Side-chain substitutions in a minibinder against a Streptomycetaceae sigma factor

The starting design was a 94-residue helical minibinder that sat with its fourth and fifth helices against a helical patch of a putative RNA polymerase sigma factor from Streptomycetaceae. All structures and binding outcomes here were computed, and none was tested at the bench.

Target sequence: MKTIQTGDGHGRSARFTEVYAREHPRIVAFVHRRVGDRGAAEELAAEVFRIAWEHTLKDGGEIAAGWLFVTARNLVRNHYRAEARLSELHRRIAEEQGRTAATGQDSAVLDTLDRLPAHHREVLVLSYWDGLSAAEAGAVLGCGAPAVWVRLHRARKAFRDVYRAPAPSPPSPPSPPSPLESA

Starting binder sequence: GLEALYREGKGILRANPDASEEVFEKLRERFQAAKAAGTVDYASFMSALLRLARVRGYADDEEKTARFLARAIEVMGADDEDLRRFIDAWEASD

From binder helix 4, A70 and I73 rested on the target's A147 and P146, respectively, and E63 formed a salt bridge with target R154. From helix 5, L83 lay against target A145, P146 and W149, I87 against W149, and W90 against V150 and H153. Binder E91 paired with target R156, and both E91 and the terminal D94 hydrogen-bonded to target H153. This design served as the first lead.

Design 1. With E62D/E74D/E91V made, binding was predicted to be poorer. In the current lead, binder E62 only grazed target R154 and E74 had no regular partner, whereas E91 engaged target H153 and R156. Valine could supply neither of those polar interactions, but the variant could not be placed reliably, and the three substitutions could not be judged separately.

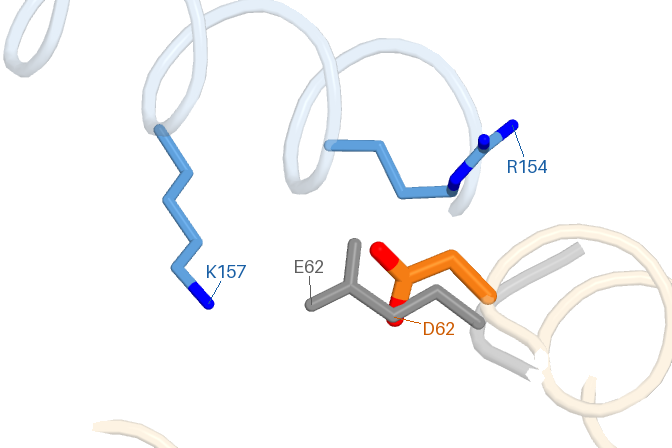
E62D, overlaid on the earlier pose near target R154 and K157, with the old side chain gray, the new one orange and target residues blue. Dashes in these pictures mark polar contacts in a single prediction; the text follows the consensus of the predictions, so the two can differ.

Design 2. Following E63R/D80E/R84P, modelled binding was essentially unaltered. Binder position 63 gave up its salt bridge to target R154, while two previously unengaged helix 5 positions reached the target, E80 brushing S133 and P84 leaning on W149. Either the bridge was dispensable or the new contacts offset its loss. The starting design remained the current lead.

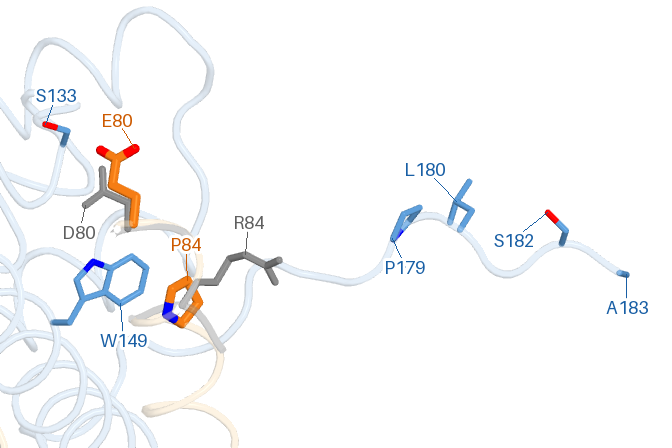
R84P and D80E, with target residues including S133 and W149.

Design 3. The E91R variant lost predicted affinity. This single substitution on helix 5 replaced the acidic partner of target H153 and R156 with a long, positive side chain. Repulsion from R156 was a reasonable inference, although no dependable model of the complex emerged to confirm it.

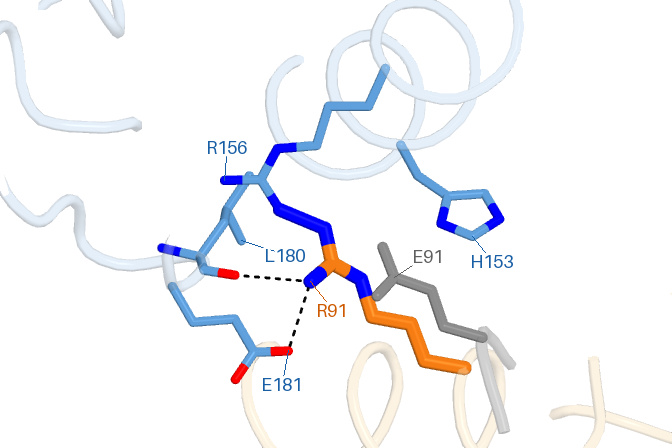
E91R with target H153, R156, L180 and E181.

Design 4. For the A70L/E74A/D94E variant, the computed strength of binding shrank. Binder A70 had sat against target A147, E74 had been free, and D94 had hydrogen-bonded to target H153. Leucine may have been too large for the space alanine occupied, but the new contacts were uncertain and that substitution was not tested alone.

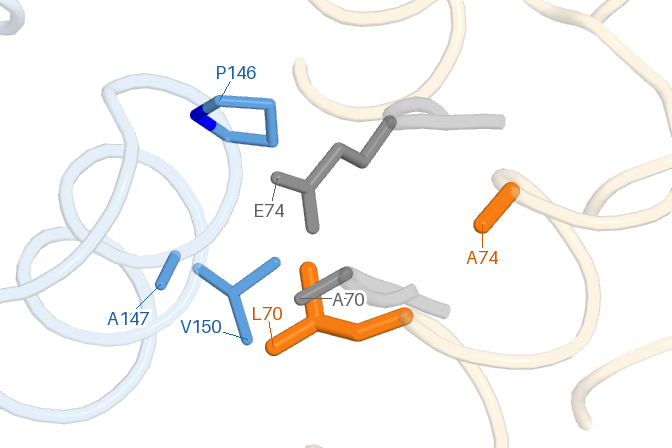
A70L and E74A near target P146, A147 and V150.

Design 5. The bottom line on W90R was much poorer predicted binding. The binder's tryptophan had laid its broad ring against target V150 and H153. Arginine presumably made a poor replacement for that flat, largely nonpolar surface, and it brought positive charge toward an already basic helix. No convincing bound arrangement was found.

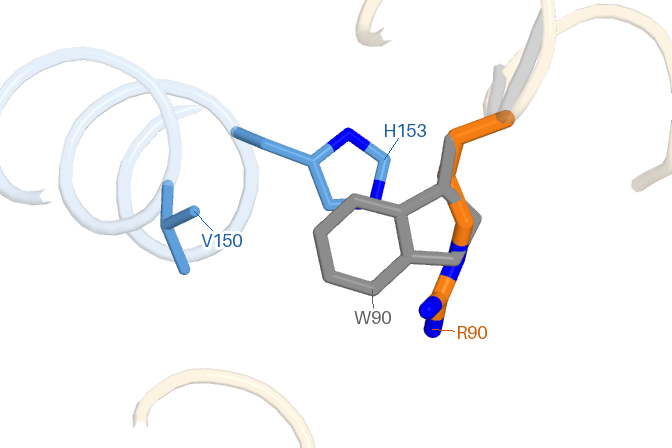
W90R, overlaid on the earlier pose beside target V150 and H153.

Design 6. The binder carrying W90K was predicted to underperform the current lead, and its placement was also unresolved. Like arginine, lysine put a flexible cation where an aromatic ring had covered target V150 and H153. Because both replacements were positive, the cost of losing the ring could not be separated from that of adding charge.

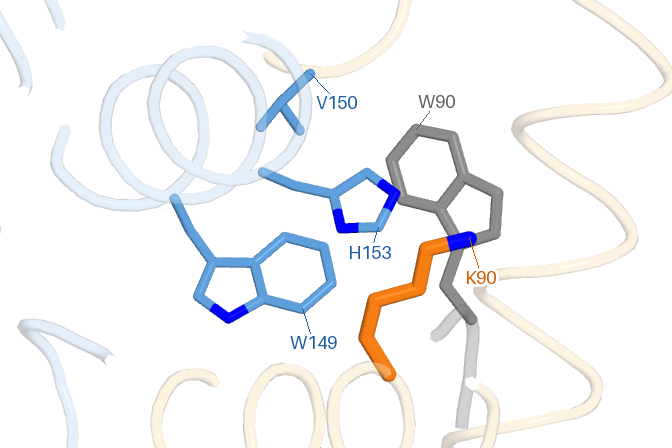
W90K with target W149, V150 and H153.

Design 7. With E63W in place, binding was expected to be poorer. Tryptophan removed the helix 4 carboxylate that had paired with target R154, yet design 2 had lost the same bridge without evident harm. Aromatic bulk at this polar site therefore seemed the likelier problem, though there was no reliable geometry to check.

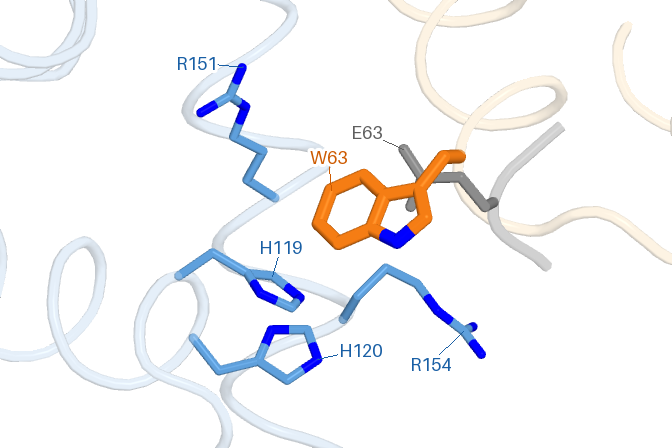
E63W near target H119, H120, R151 and R154.

Design 8. Following E63F/A66M/L83I, predicted binding was reduced. Binder position 63 again became aromatic, methionine replaced an alanine that had skimmed target V150 and R154, and isoleucine reshaped the side chain facing target A145, P146 and W149. Any of these might have disturbed the fit, and the model was too uncertain to say which.

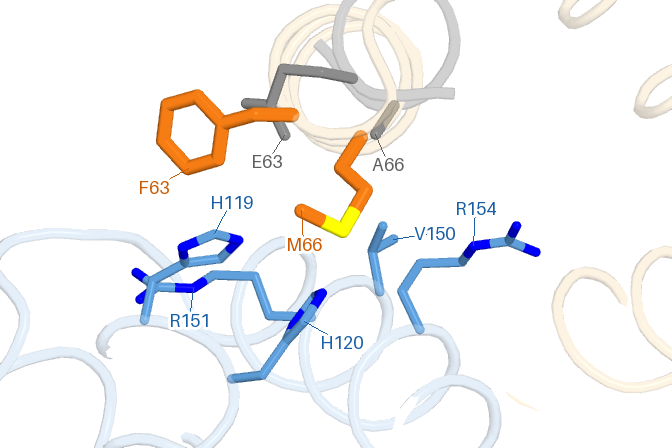
A66M and E63F, with target residues including V150, R151 and R154.

Design 9. The A66D variant gained a great deal of predicted affinity. Where alanine on helix 4 had scarcely reached target V150 and R154, aspartate settled against both and formed a salt bridge with R154. As the only substitution, it earned the credit, probably because a short acid here supplied close packing and charge pairing together. This became the current lead.

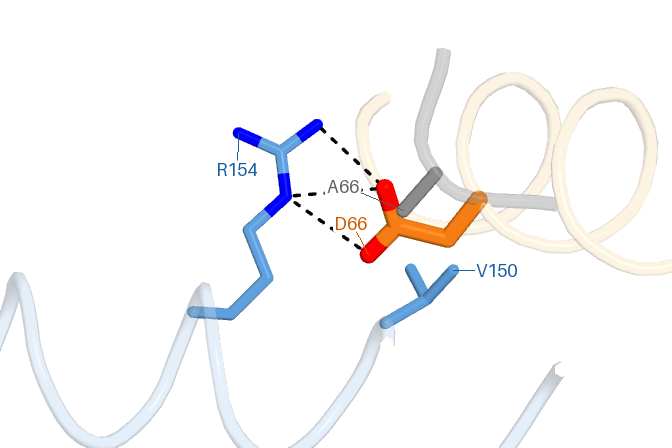
A66D beside target V150 and R154.

Design 10. For the A70I/L83K/I87L variant, the modelled strength of binding fell sharply. In the new lead, these binder positions together covered target P146, A147, W149, V150 and H153. Crowding at position 70 or a charged lysine against the nonpolar P146 and W149 could have explained the loss, but without a trustworthy complex neither could be singled out.

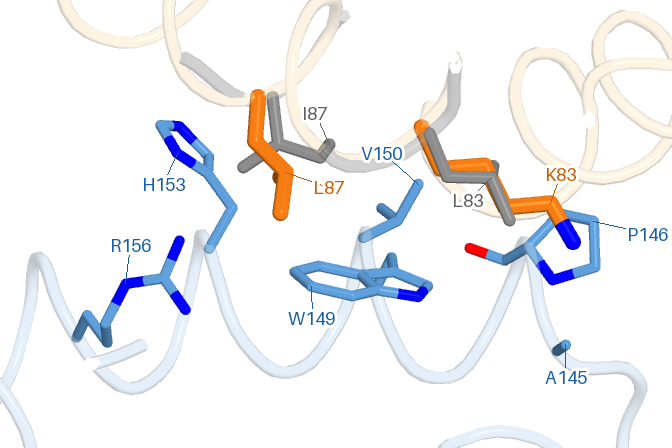
I87L and L83K, overlaid on the earlier pose, with target residues including P146, W149 and H153.

Design 11. The verdict on T65V/R84D/E91D was far poorer computed binding. Binder T65 had lightly touched target R154, R84 had lain along W149, and E91 had bridged to R156. Aspartate at 84 lacked the long chain that had covered the target's ring, and at 91 it had less reach. Both explanations remained tentative, since the variant found no clear binding position.

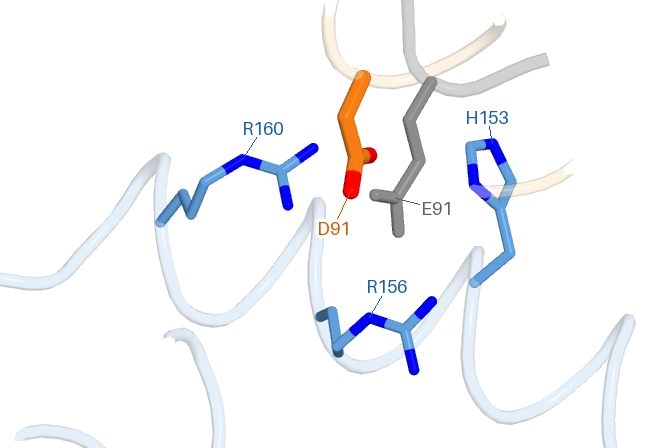
E91D, overlaid on the earlier pose near target H153, R156 and R160.

Design 12. The binder carrying L69W/A70F/R84M fell far short of the current lead in predicted binding. Two large rings entered helix 4 where it faced target P146, A147 and V150, and methionine replaced the arginine on target W149. The resulting contacts were undefined. Every design that enlarged A70 had fared worse, which suggested limited room there, although each also carried other substitutions.

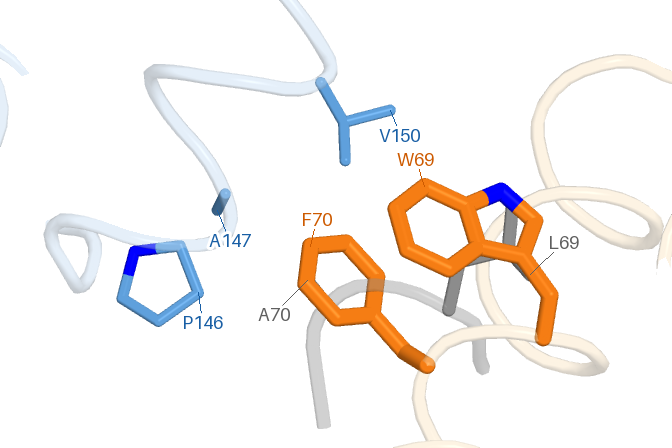
A70F and L69W near target P146, A147 and V150.

Design 13. With E62R/E91R/D94F made, binding was expected to be much poorer. In the current lead, binder E62 and E91 formed salt bridges with target R154 and R156, respectively, and D94 hydrogen-bonded to H153. Removing all three acids and making two positions positive plausibly set the binder against the target's basic face. No credible docking resulted.

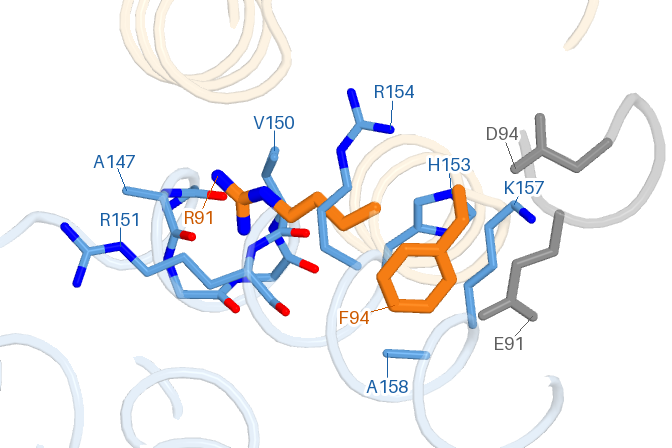
E91R and D94F, overlaid on the earlier pose, with target residues including H153, R154 and K157.

Design 14. Following A15K/E62D/E91A, predicted binding was about the same. Binder K15 on helix 1 stayed clear of the target, and D62 preserved the packing and salt bridge with target R154. A91 lost the bridge to target R156 and only grazed H153, so removing this charge appeared more tolerable than reversing it. The substitutions were not retained.

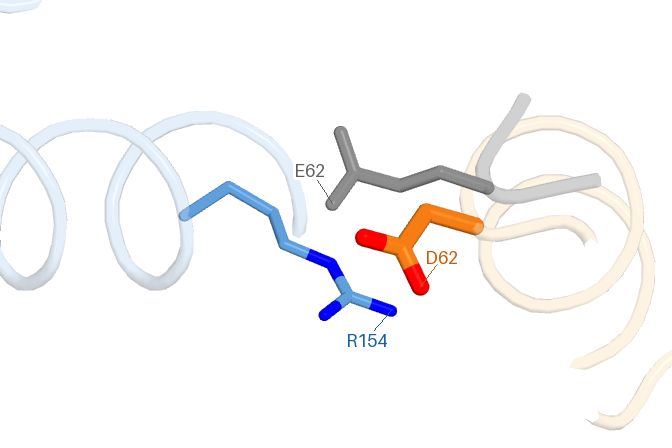
E62D beside target R154.

Design 15. The G11A/E91A/D94E variant gained predicted affinity. The contacts did not explain why: binder A11 made no lasting target contact, A91 again gave up the bridge to target R156, and E94 kept the hydrogen bond to target H153. Alanine may have steadied helix 1, or the longer terminal acid may have sat more comfortably. All three substitutions passed into the current lead.

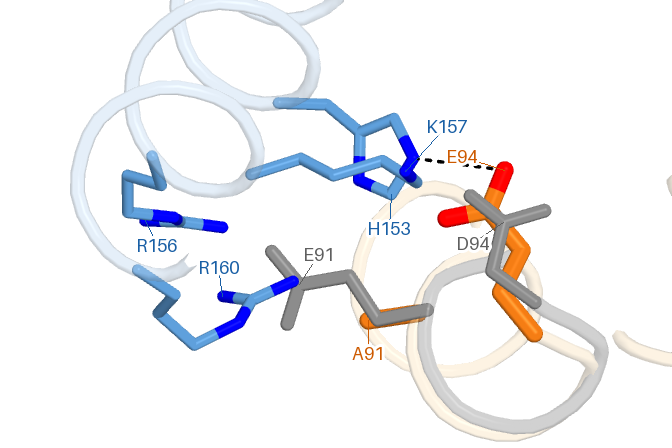
D94E and E91A with target H153, R156, K157 and R160.

Design 16. For the G9L/L49I/I87M variant, the computed strength of binding persisted roughly unchanged. Binder positions 9 and 49 lay outside the interface, and M87 kept target W149 but lost H153. Elsewhere, binder E74 met target P146 and W90 gained a hydrogen bond to H153, while L83 withdrew from A145 and P146. These shifts may have cancelled out, and the current lead stood.

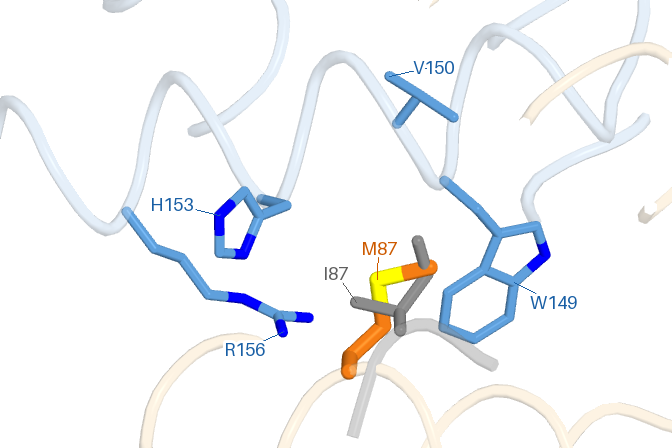
I87M with target W149, V150, H153 and R156.

Design 17. The bottom line on I73Y/I87M/A91E was improved predicted binding. On helix 4, Y73 kept target P146 and extended to V150. On helix 5, M87 spread across target W149, L152, H153 and R156, while the restored E91 bridged to R156 and R160. Binder D80 and W90 gained hydrogen bonds to target W149 and H153, respectively, and L83 lost target A145. Methionine had brought no net gain in design 16, so its wider reach here probably depended on the accompanying substitutions. All three were kept.

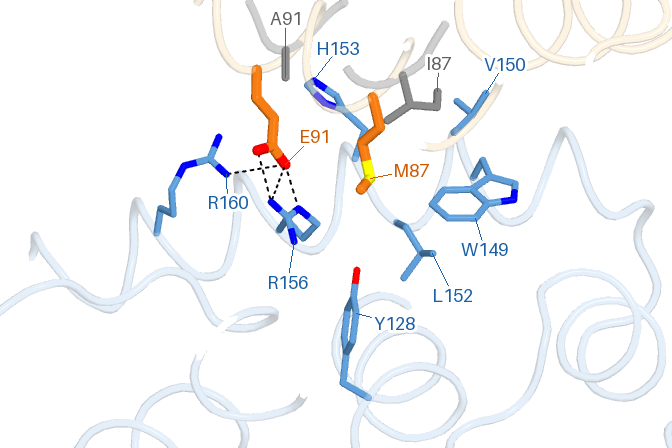
I87M and A91E, with target residues including W149, L152, H153, R156 and R160.

Design 17 was the best overall and was predicted to bind far better than the start. It differed by G11A/A66D/I73Y/I87M/D94E, with position 91 back at its original glutamate.

Final binder sequence: GLEALYREGKAILRANPDASEEVFEKLRERFQAAKAAGTVDYASFMSALLRLARVRGYADDEEKTDRFLARAYEVMGADDEDLRRFMDAWEASE

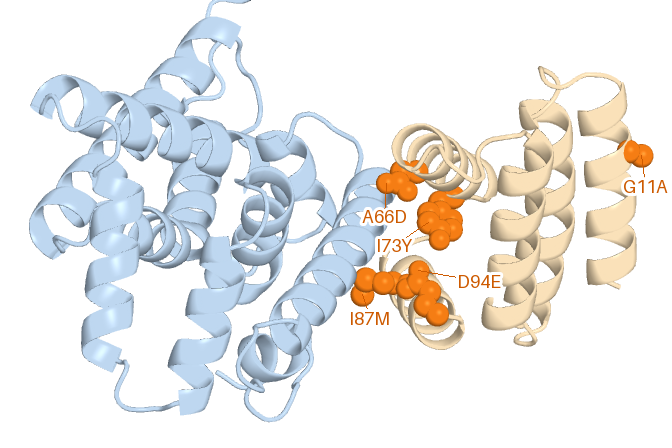
The whole final complex, with the target pale blue, the binder pale orange and side chains that differ from the start as orange spheres.

Taken together, the predictions favored a binder that covered the target's P146, A147, W149 and V150 with well-fitted, largely nonpolar side chains and met the neighboring basic residues with acids. The clearest support was for aspartate at binder position 66, facing target R154, and tryptophan at 90, over V150 and H153. The best combination also had a small alanine at 70, tyrosine at 73, and L83, R84 and M87 around target W149. Either acid served at 62, while glutamates at 91 and 94 together engaged target H153, R156 and R160, although alanine was tolerated at 91. The predictions disfavored positive side chains at 90 or 91 and aromatic bulk at 63. Less certainly, because these came only in combination, they also argued against enlarging 70, putting lysine at 83 or shortening 84 to aspartate.